Engineer: A serine in an aspartate-serine-leucine motif marks this site, the spot where carrier proteins typically bear their phosphopantetheine arm. The target is a carrier domain-containing protein from Actinomycetes, possibly just one domain of it.

Target sequence: MYEWLHKTLVTRLNLPQGGITPQATPEEAGLDSLAVTELVMVLKDELGVTVDEDELYELRTIGDIAAFLEARSGSGARGEPVVR

Starting minibinder, 94 residues: SEEEMREALELYAKRLRSFFRLVYDFVPEEYRDEADRIYDEGVEELEAVFDRFRREGGDVDDLVEELDRVLQEYGDRLRELLLESQRAAEEEAQ

The predicted pose of the binder on its target:
Amino acid sequence: MYEWLHKTLVTRLNLPQGGITPQATPEEAGLDSLAVTELVMVLKDELGVTVDEDELYELRTIGDIAAFLEARSGSGARGEPVVR
Amino acid sequence: SEEEMREALELYAKRLRSFFRLVYDFVPEEYRDEADRIYDEGVEELEAVFDRFRREGGDVDDLVEELDRVLQEYGDRLRELLLESQRAAEEEAQ
Repeated sequence: MYEWLHKTLVTRLNLPQGGITPQATPEEAGLDSLAVTELVMVLKDELGVTVDEDELYELRTIGDIAAFLEARSGSGARGEPVVR
Repeated sequence: SEEEMREALELYAKRLRSFFRLVYDFVPEEYRDEADRIYDEGVEELEAVFDRFRREGGDVDDLVEELDRVLQEYGDRLRELLLESQRAAEEEAQ
């Protein structure tokens, strides 16, 4: 997920790649409100993932966003054993 | 240099166009004329800022700041249009 996110921020959102690392804050990566809105639309269009902008604003780093998207994509939800 | 200034113009125009395309495809047809108008005005303003700096010989860093301001202003107008279309759709669902 992180590799896809990095590529998308650089190639589709045209953000400077030098500021984008897993430890970067959204501000350090240049992920302003315009970019956040754009990312939400790209996620829906390309991955079928629905995310609210407010959910992204709660995350502290680009790596945290990638982990959040990985979980929301549903790919990791299965296989839980059961829990409890 | 003029080359650097032209590269900056192209980068900011590309960002505005990318966002415009996403908004345009997402909103209902009744919002598309307004999206077009916002985009056209944004492109005109980006070009006007570039032409002024080219004529006056301004600093590239100052040009970049002005292009970013234009991008954020017109991008915000497109974003508000998107949000308006979403609220209207939610009201019709009730």

How do the two meet?

Analyst: That serine is the target's S33. Binder helices 1 and 3 lie against the nearby helical residues L34, T37, E38 and M41, and reach the loop residues N14 and D32. Every structure here is computed, and every effect on binding comes from calculation, not experiment.

Engineer: The first round makes the replacements R15L and V23Y in binder helix 1. What happens?

Analyst: The pair is predicted to be deleterious, and no reliable complex emerges. R15 forms a salt bridge with the target's D32, which leucine cannot do, while V23 only grazes the target's M41. Either replacement could be responsible, so the starting design remains the parent sequence.

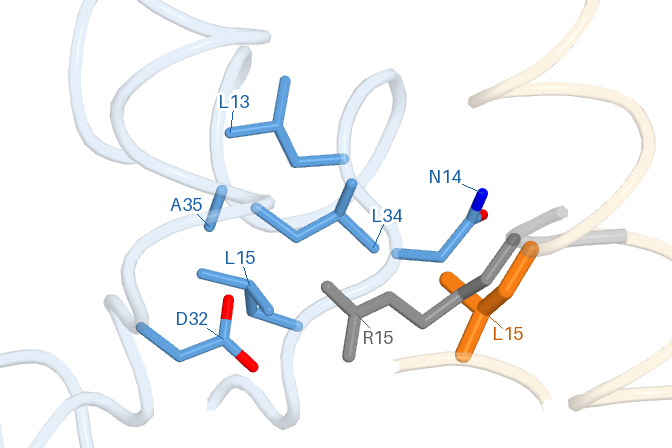
R15L, laid onto the earlier pose near target N14, D32 and L34, with the old side chain gray, the new one orange and target residues blue. Only one of the repeated predictions is pictured each time, with dashes for its possible hydrogen bonds; the discussion ignores those that don't recur across predictions.

Engineer: What about L11Q and F26H, also in helix 1?

Analyst: Together they are predicted to be beneficial, and both enter the parent sequence. H26 keeps phenylalanine's packing against the target's M41 and adds a hydrogen bond to D45, as a ring with polar nitrogens can. Q11 brushes the target's P16, where leucine has no steady contact, though binder L82 loses its packing on M41. The new bond may help, but the replacements' contributions cannot be separated.

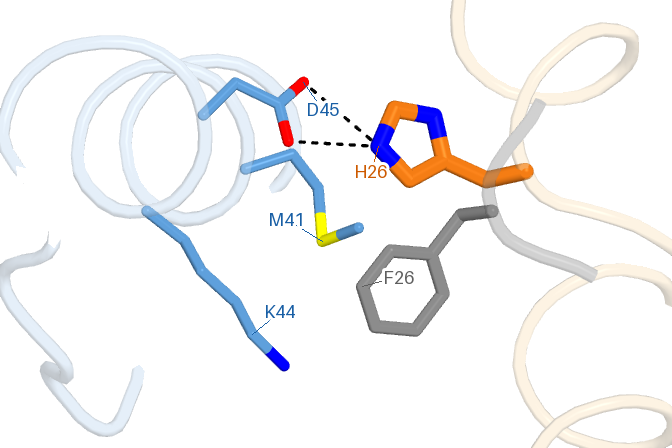
F26H beside target M41, K44 and D45.

Engineer: And R79F, in helix 3?

Analyst: The prediction is neutral, so R79 stays. Phenylalanine still packs against the target's T37 but gives up arginine's hydrogen bond to it and the salt bridge with E53. Elsewhere, binder L82 regains M41 and binder S18 loses its bond to the target's R12 backbone. The salt bridge seems dispensable.

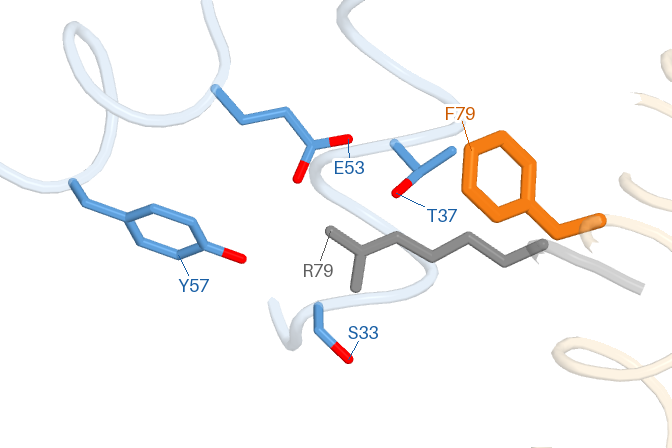
R79F near target T37, E53 and Y57.

Engineer: Suppose R79P comes with Q86F in the same helix.

Analyst: That is predicted to be strongly deleterious, with no trustworthy binding arrangement. In the parent sequence, R79 engages the target's T37 and E53, and Q86 skims M41. Proline lacks a backbone NH and may disrupt the helix, although the bulkier F86 could also contribute.

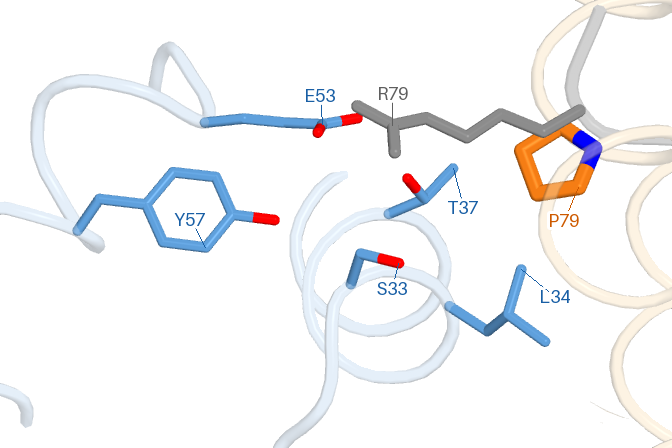
R79P, laid onto the earlier pose near target T37 and E53.

Engineer: How does L22A in helix 1 fare?

Analyst: It is predicted to be beneficial and is carried forward. Leucine packs against the target's E38 and M41; alanine keeps only M41, and binder L82 returns to that methionine. Perhaps the smaller side chain lets the helices settle together, or spares the charged E38 a greasy neighbour.

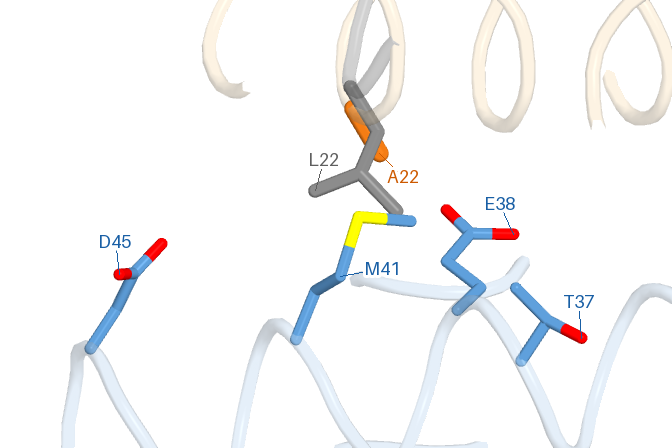
L22A facing target E38 and M41.

Engineer: What does G75S do in helix 3?

Analyst: A strongly deleterious effect is predicted, and the complex becomes uncertain. G75 makes only faint contact with the target's L34. Since even serine is poorly tolerated, I infer that glycine leaves room the leucine needs.

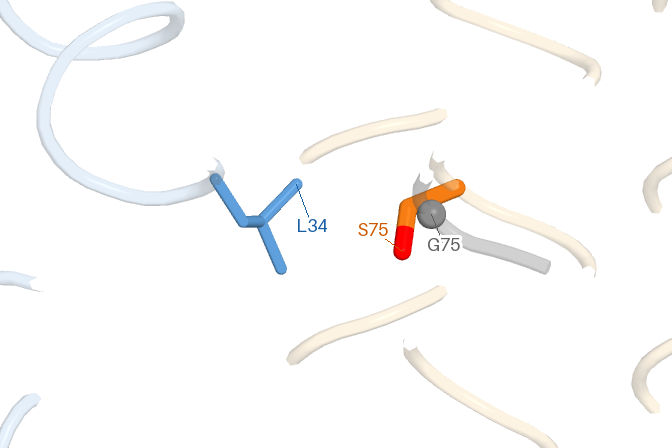
G75S next to target L34.

Engineer: And G75E combined with R79V?

Analyst: This round is also predicted to be strongly deleterious, again without a dependable pose. Glutamate puts bulk and charge where glycine adjoins the target's L34, and valine cannot reproduce arginine's salt bridge with E53. Crowding at 75 fits the serine result, but valine's share is unknown.

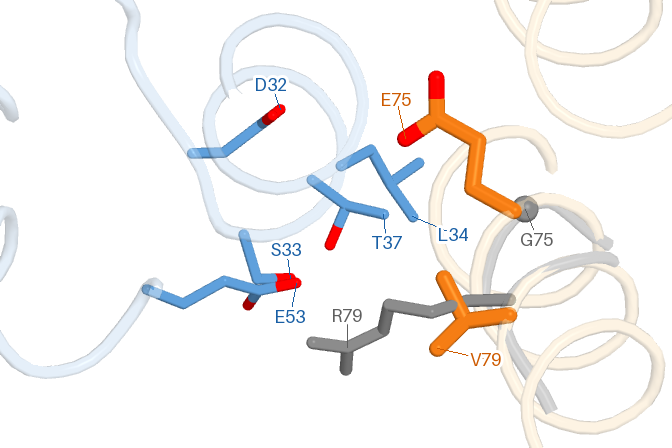
R79V and G75E, laid onto the earlier pose near target L34, T37 and E53.

Engineer: Next come Q72R and L82T, both in helix 3.

Analyst: They are predicted to be strongly deleterious. Q72 hydrogen-bonds to the target's D32, whereas arginine merely grazes L34 and forms no salt bridge despite its complementary charge. The shorter, more polar T82 hardly reaches M41, which leucine packs against. Both losses may matter.

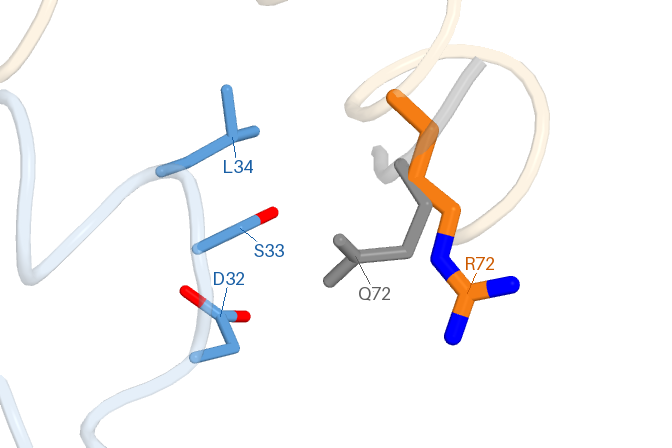
Q72R near target D32, S33 and L34.

Engineer: What follows from L71Q in that helix?

Analyst: Glutamine is predicted to be deleterious there. L71 packs against the target's L34, while Q71 has only glancing contact with L34 and D32. A polar amide is probably a poor cover for that hydrophobic leucine.

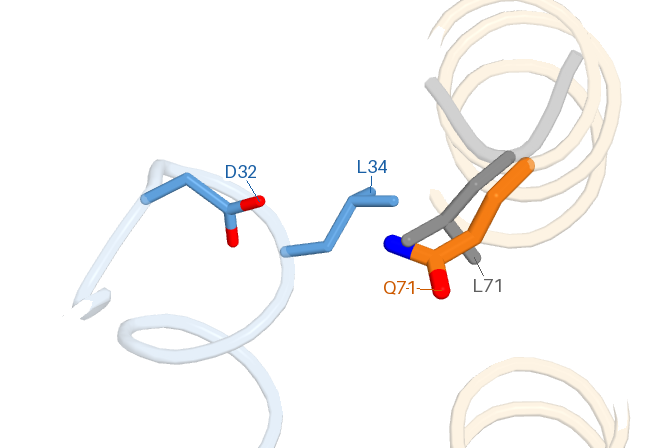
L71Q beside target D32 and L34.

Engineer: Back in helix 1, does K14V change anything?

Analyst: It is predicted to be neutral, and the parent sequence keeps lysine. Both side chains rest against the target's N14, suggesting that this contact does not need a positive charge.

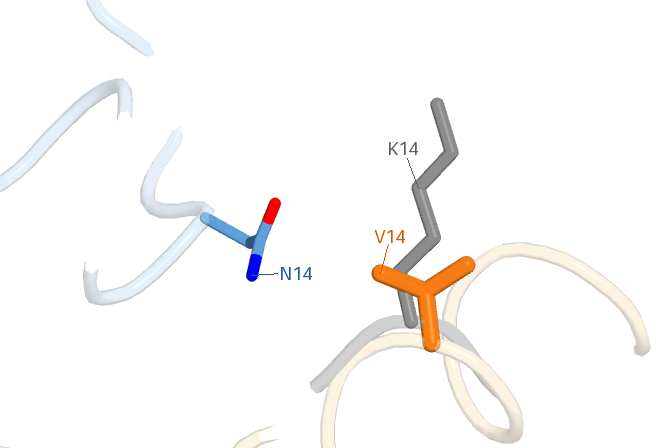
K14V against target N14.

Engineer: Take V43A in helix 2 with L71F in helix 3.

Analyst: The combination is predicted to be beneficial, so the parent sequence takes both. Position 43 has no steady target contact before or after. F71 packs on the target's L34 as leucine does, and its broad ring may cover that side chain better. The contacts alone don't explain the gain, and an indirect effect of A43 remains possible.

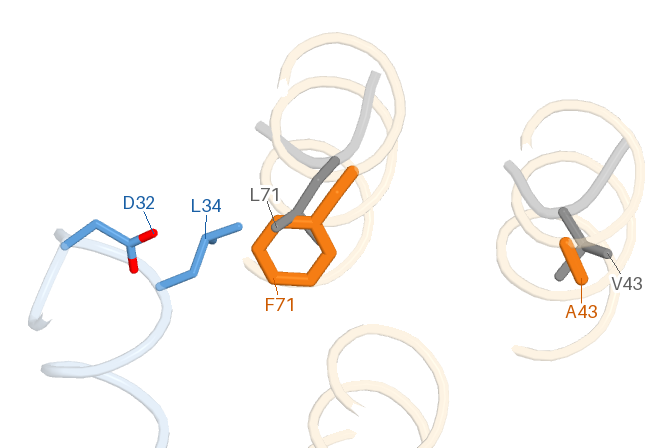
L71F and V43A, with target D32 and L34.

Engineer: What if S18Y in helix 1 accompanies Q72R?

Analyst: The prediction is strongly deleterious. Binder S18 hydrogen-bonds to the target's E38 and R12 backbone; tyrosine only packs against R12. Arginine at 72 again forfeits the bond to D32, just brushing it and L34. Binder Q11 also loses a bond to the target's N14 backbone, and binder R15 its packing on L15, hinting that helix 1 shifts. Neither replacement is isolated.

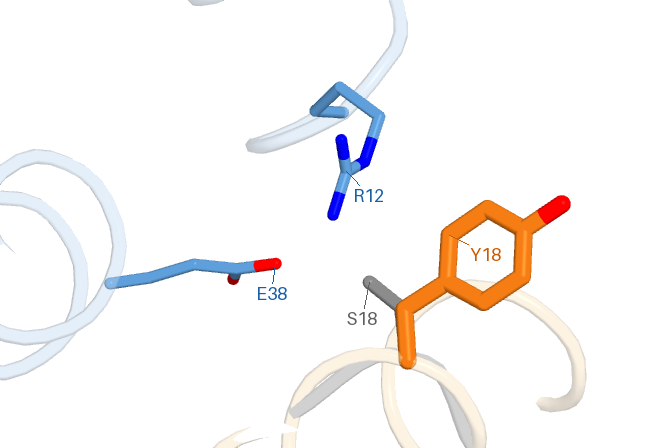
S18Y near target R12 and E38, with the old binder laid onto the new pose.

Engineer: And S18N alone?

Analyst: By itself it is predicted to be strongly deleterious. Asparagine loses serine's hydrogen bonds and only skims the target's R12, N14 and E38. The same Q11 and R15 contacts disappear. Polarity seems insufficient here: the position probably needs serine's small size and short reach, which tyrosine also lacks.

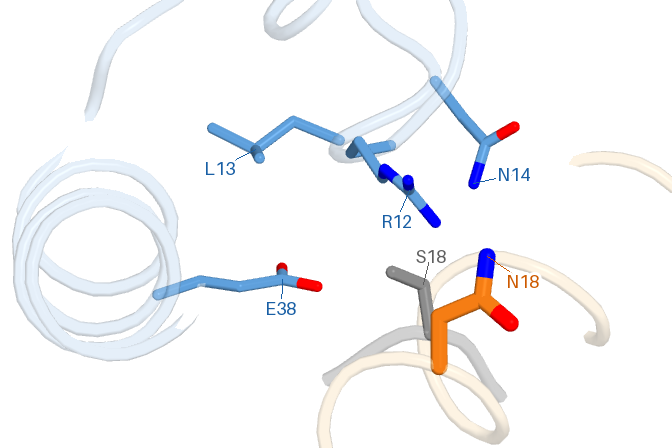
S18N among target R12, N14 and E38.

Engineer: Where does V23R in helix 1 lead?

Analyst: To a strongly deleterious prediction, with no credible pose. Valine's light touch on the target's M41 explains little. A long, charged side chain may crowd the interface or disturb the binder's own packing, and bulk might likewise matter for the earlier tyrosine.

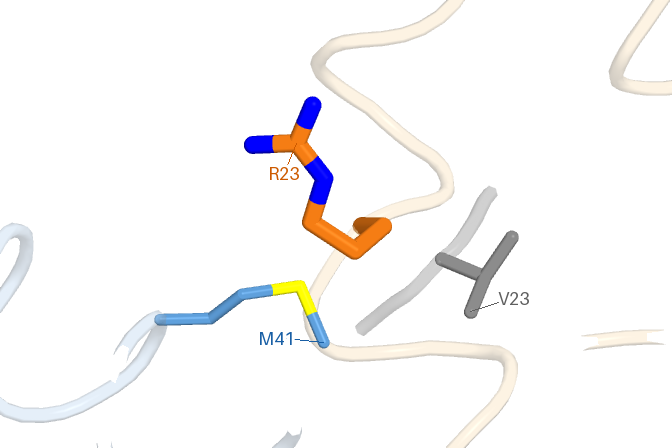
V23R, laid onto the earlier pose near target M41.

Engineer: How about K14A?

Analyst: Alanine is predicted to be beneficial and joins the parent sequence. It keeps the packing against the target's N14 and adds a hydrogen bond from its own backbone, although binder S18 loses its bond to R12. A small side chain may allow a closer approach than lysine or branched valine.

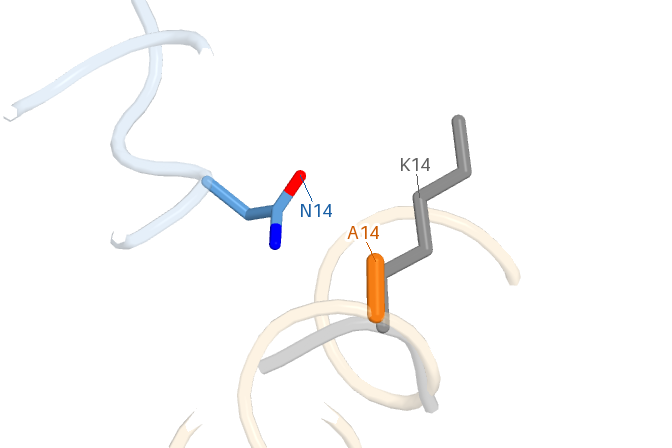
K14A beside target N14.

Engineer: What comes of Q72H with R79K?

Analyst: They are predicted to be neutral, and neither is kept. H72 preserves the hydrogen bond to the target's D32 and adds packing on L34. R79 by now packs against L34 and T37; lysine does too, adding a hydrogen bond to T37 and a salt bridge with E53. Binder F19 also reaches M41. Extra contacts need not improve a prediction.

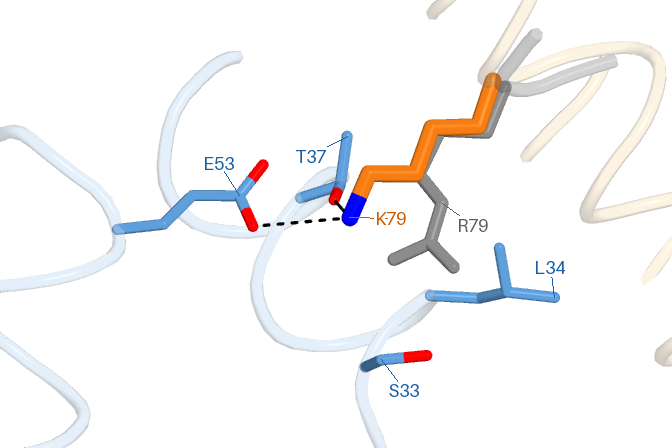
R79K near target L34, T37 and E53.

Engineer: And Q72H with L9Y in helix 1?

Analyst: Again the predicted effect is neutral, leaving the parent sequence unchanged. Neither residue at 9 steadily touches the target. H72 once more bonds to D32 and packs on L34, and binder F19 gains M41. Histidine appears to be an adequate stand-in for glutamine.

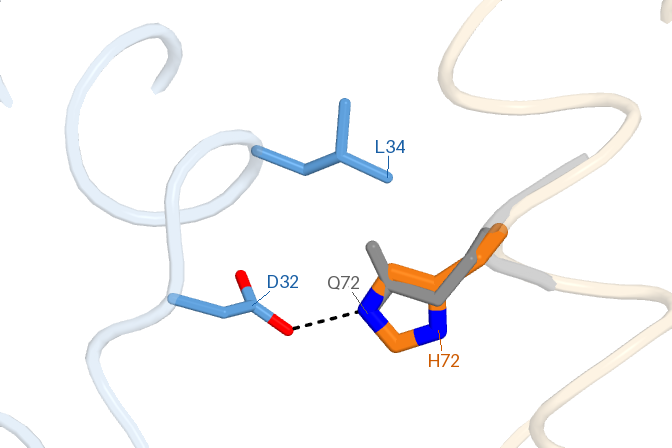
Q72H beside target D32 and L34.

Engineer: Consider G75L and L82F in helix 3.

Analyst: These are predicted to be strongly deleterious, and no convincing complex forms. In the parent sequence, G75 just meets the target's L34, and L82 packs on M41. Leucine at 75 probably crowds L34, as suspected for serine and glutamate, so little can be concluded about F82.

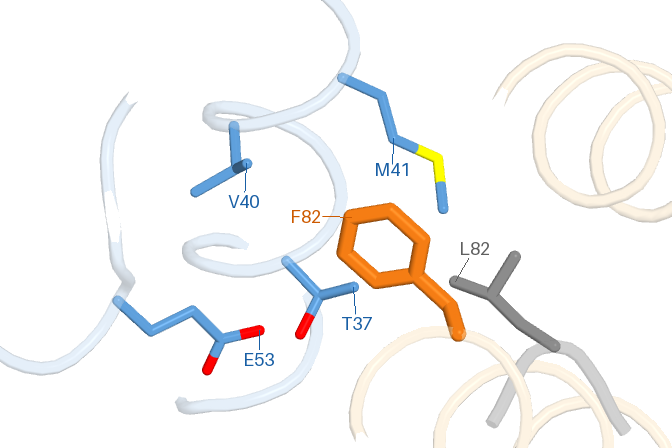
L82F near target T37, V40 and M41.

Engineer: What about A14M in helix 1?

Analyst: Methionine is predicted to be deleterious. It still packs against the target's N14, but the backbone hydrogen bond goes. Lysine and valine lack that bond too, which supports the idea that larger side chains hold the backbone away.

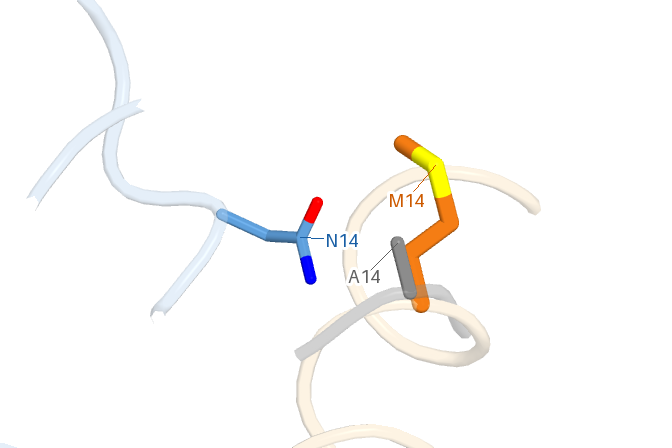
A14M against target N14.

Engineer: Which design is best overall?

Analyst: The one carrying L11Q, K14A, L22A, F26H, V43A and L71F. Its modelled interface is confident, and it is predicted to bind far better than the starting design.

Final sequence: SEEEMREALEQYAARLRSFFRAVYDHVPEEYRDEADRIYDEGAEELEAVFDRFRREGGDVDDLVEELDRVFQEYGDRLRELLLESQRAAEEEAQ

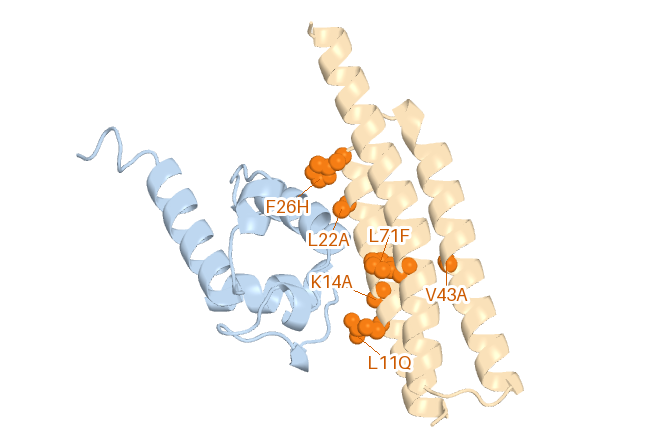
The final complex, with the target pale blue, the binder pale orange and side chains that differ from the start as orange spheres.

Engineer: So what does this target want from a binder?

Analyst: The predictions favor hydrophobic cover for its L34, T37 and M41, supplied by binder F19, A22, F71 and L82 and the long side chain of R79. Polar partners surround that patch: R15 and Q72 for the target's D32, S18 for E38, H26 for D45, and Q11 for the N14 backbone. Histidine appears acceptable at 72, and position 79 tolerates phenylalanine or lysine. Binder D68 still sits near the like-charged D32, an untested point.

They also favor small residues where the chains come close: alanine at 14 and 22, serine at 18 and glycine at 75. They disfavor enlarging 18 or 75, methionine at 14, arginine at 23 and glutamine at 71. Arginine at 72 and proline at 79 also look best avoided, though each appears only alongside another replacement.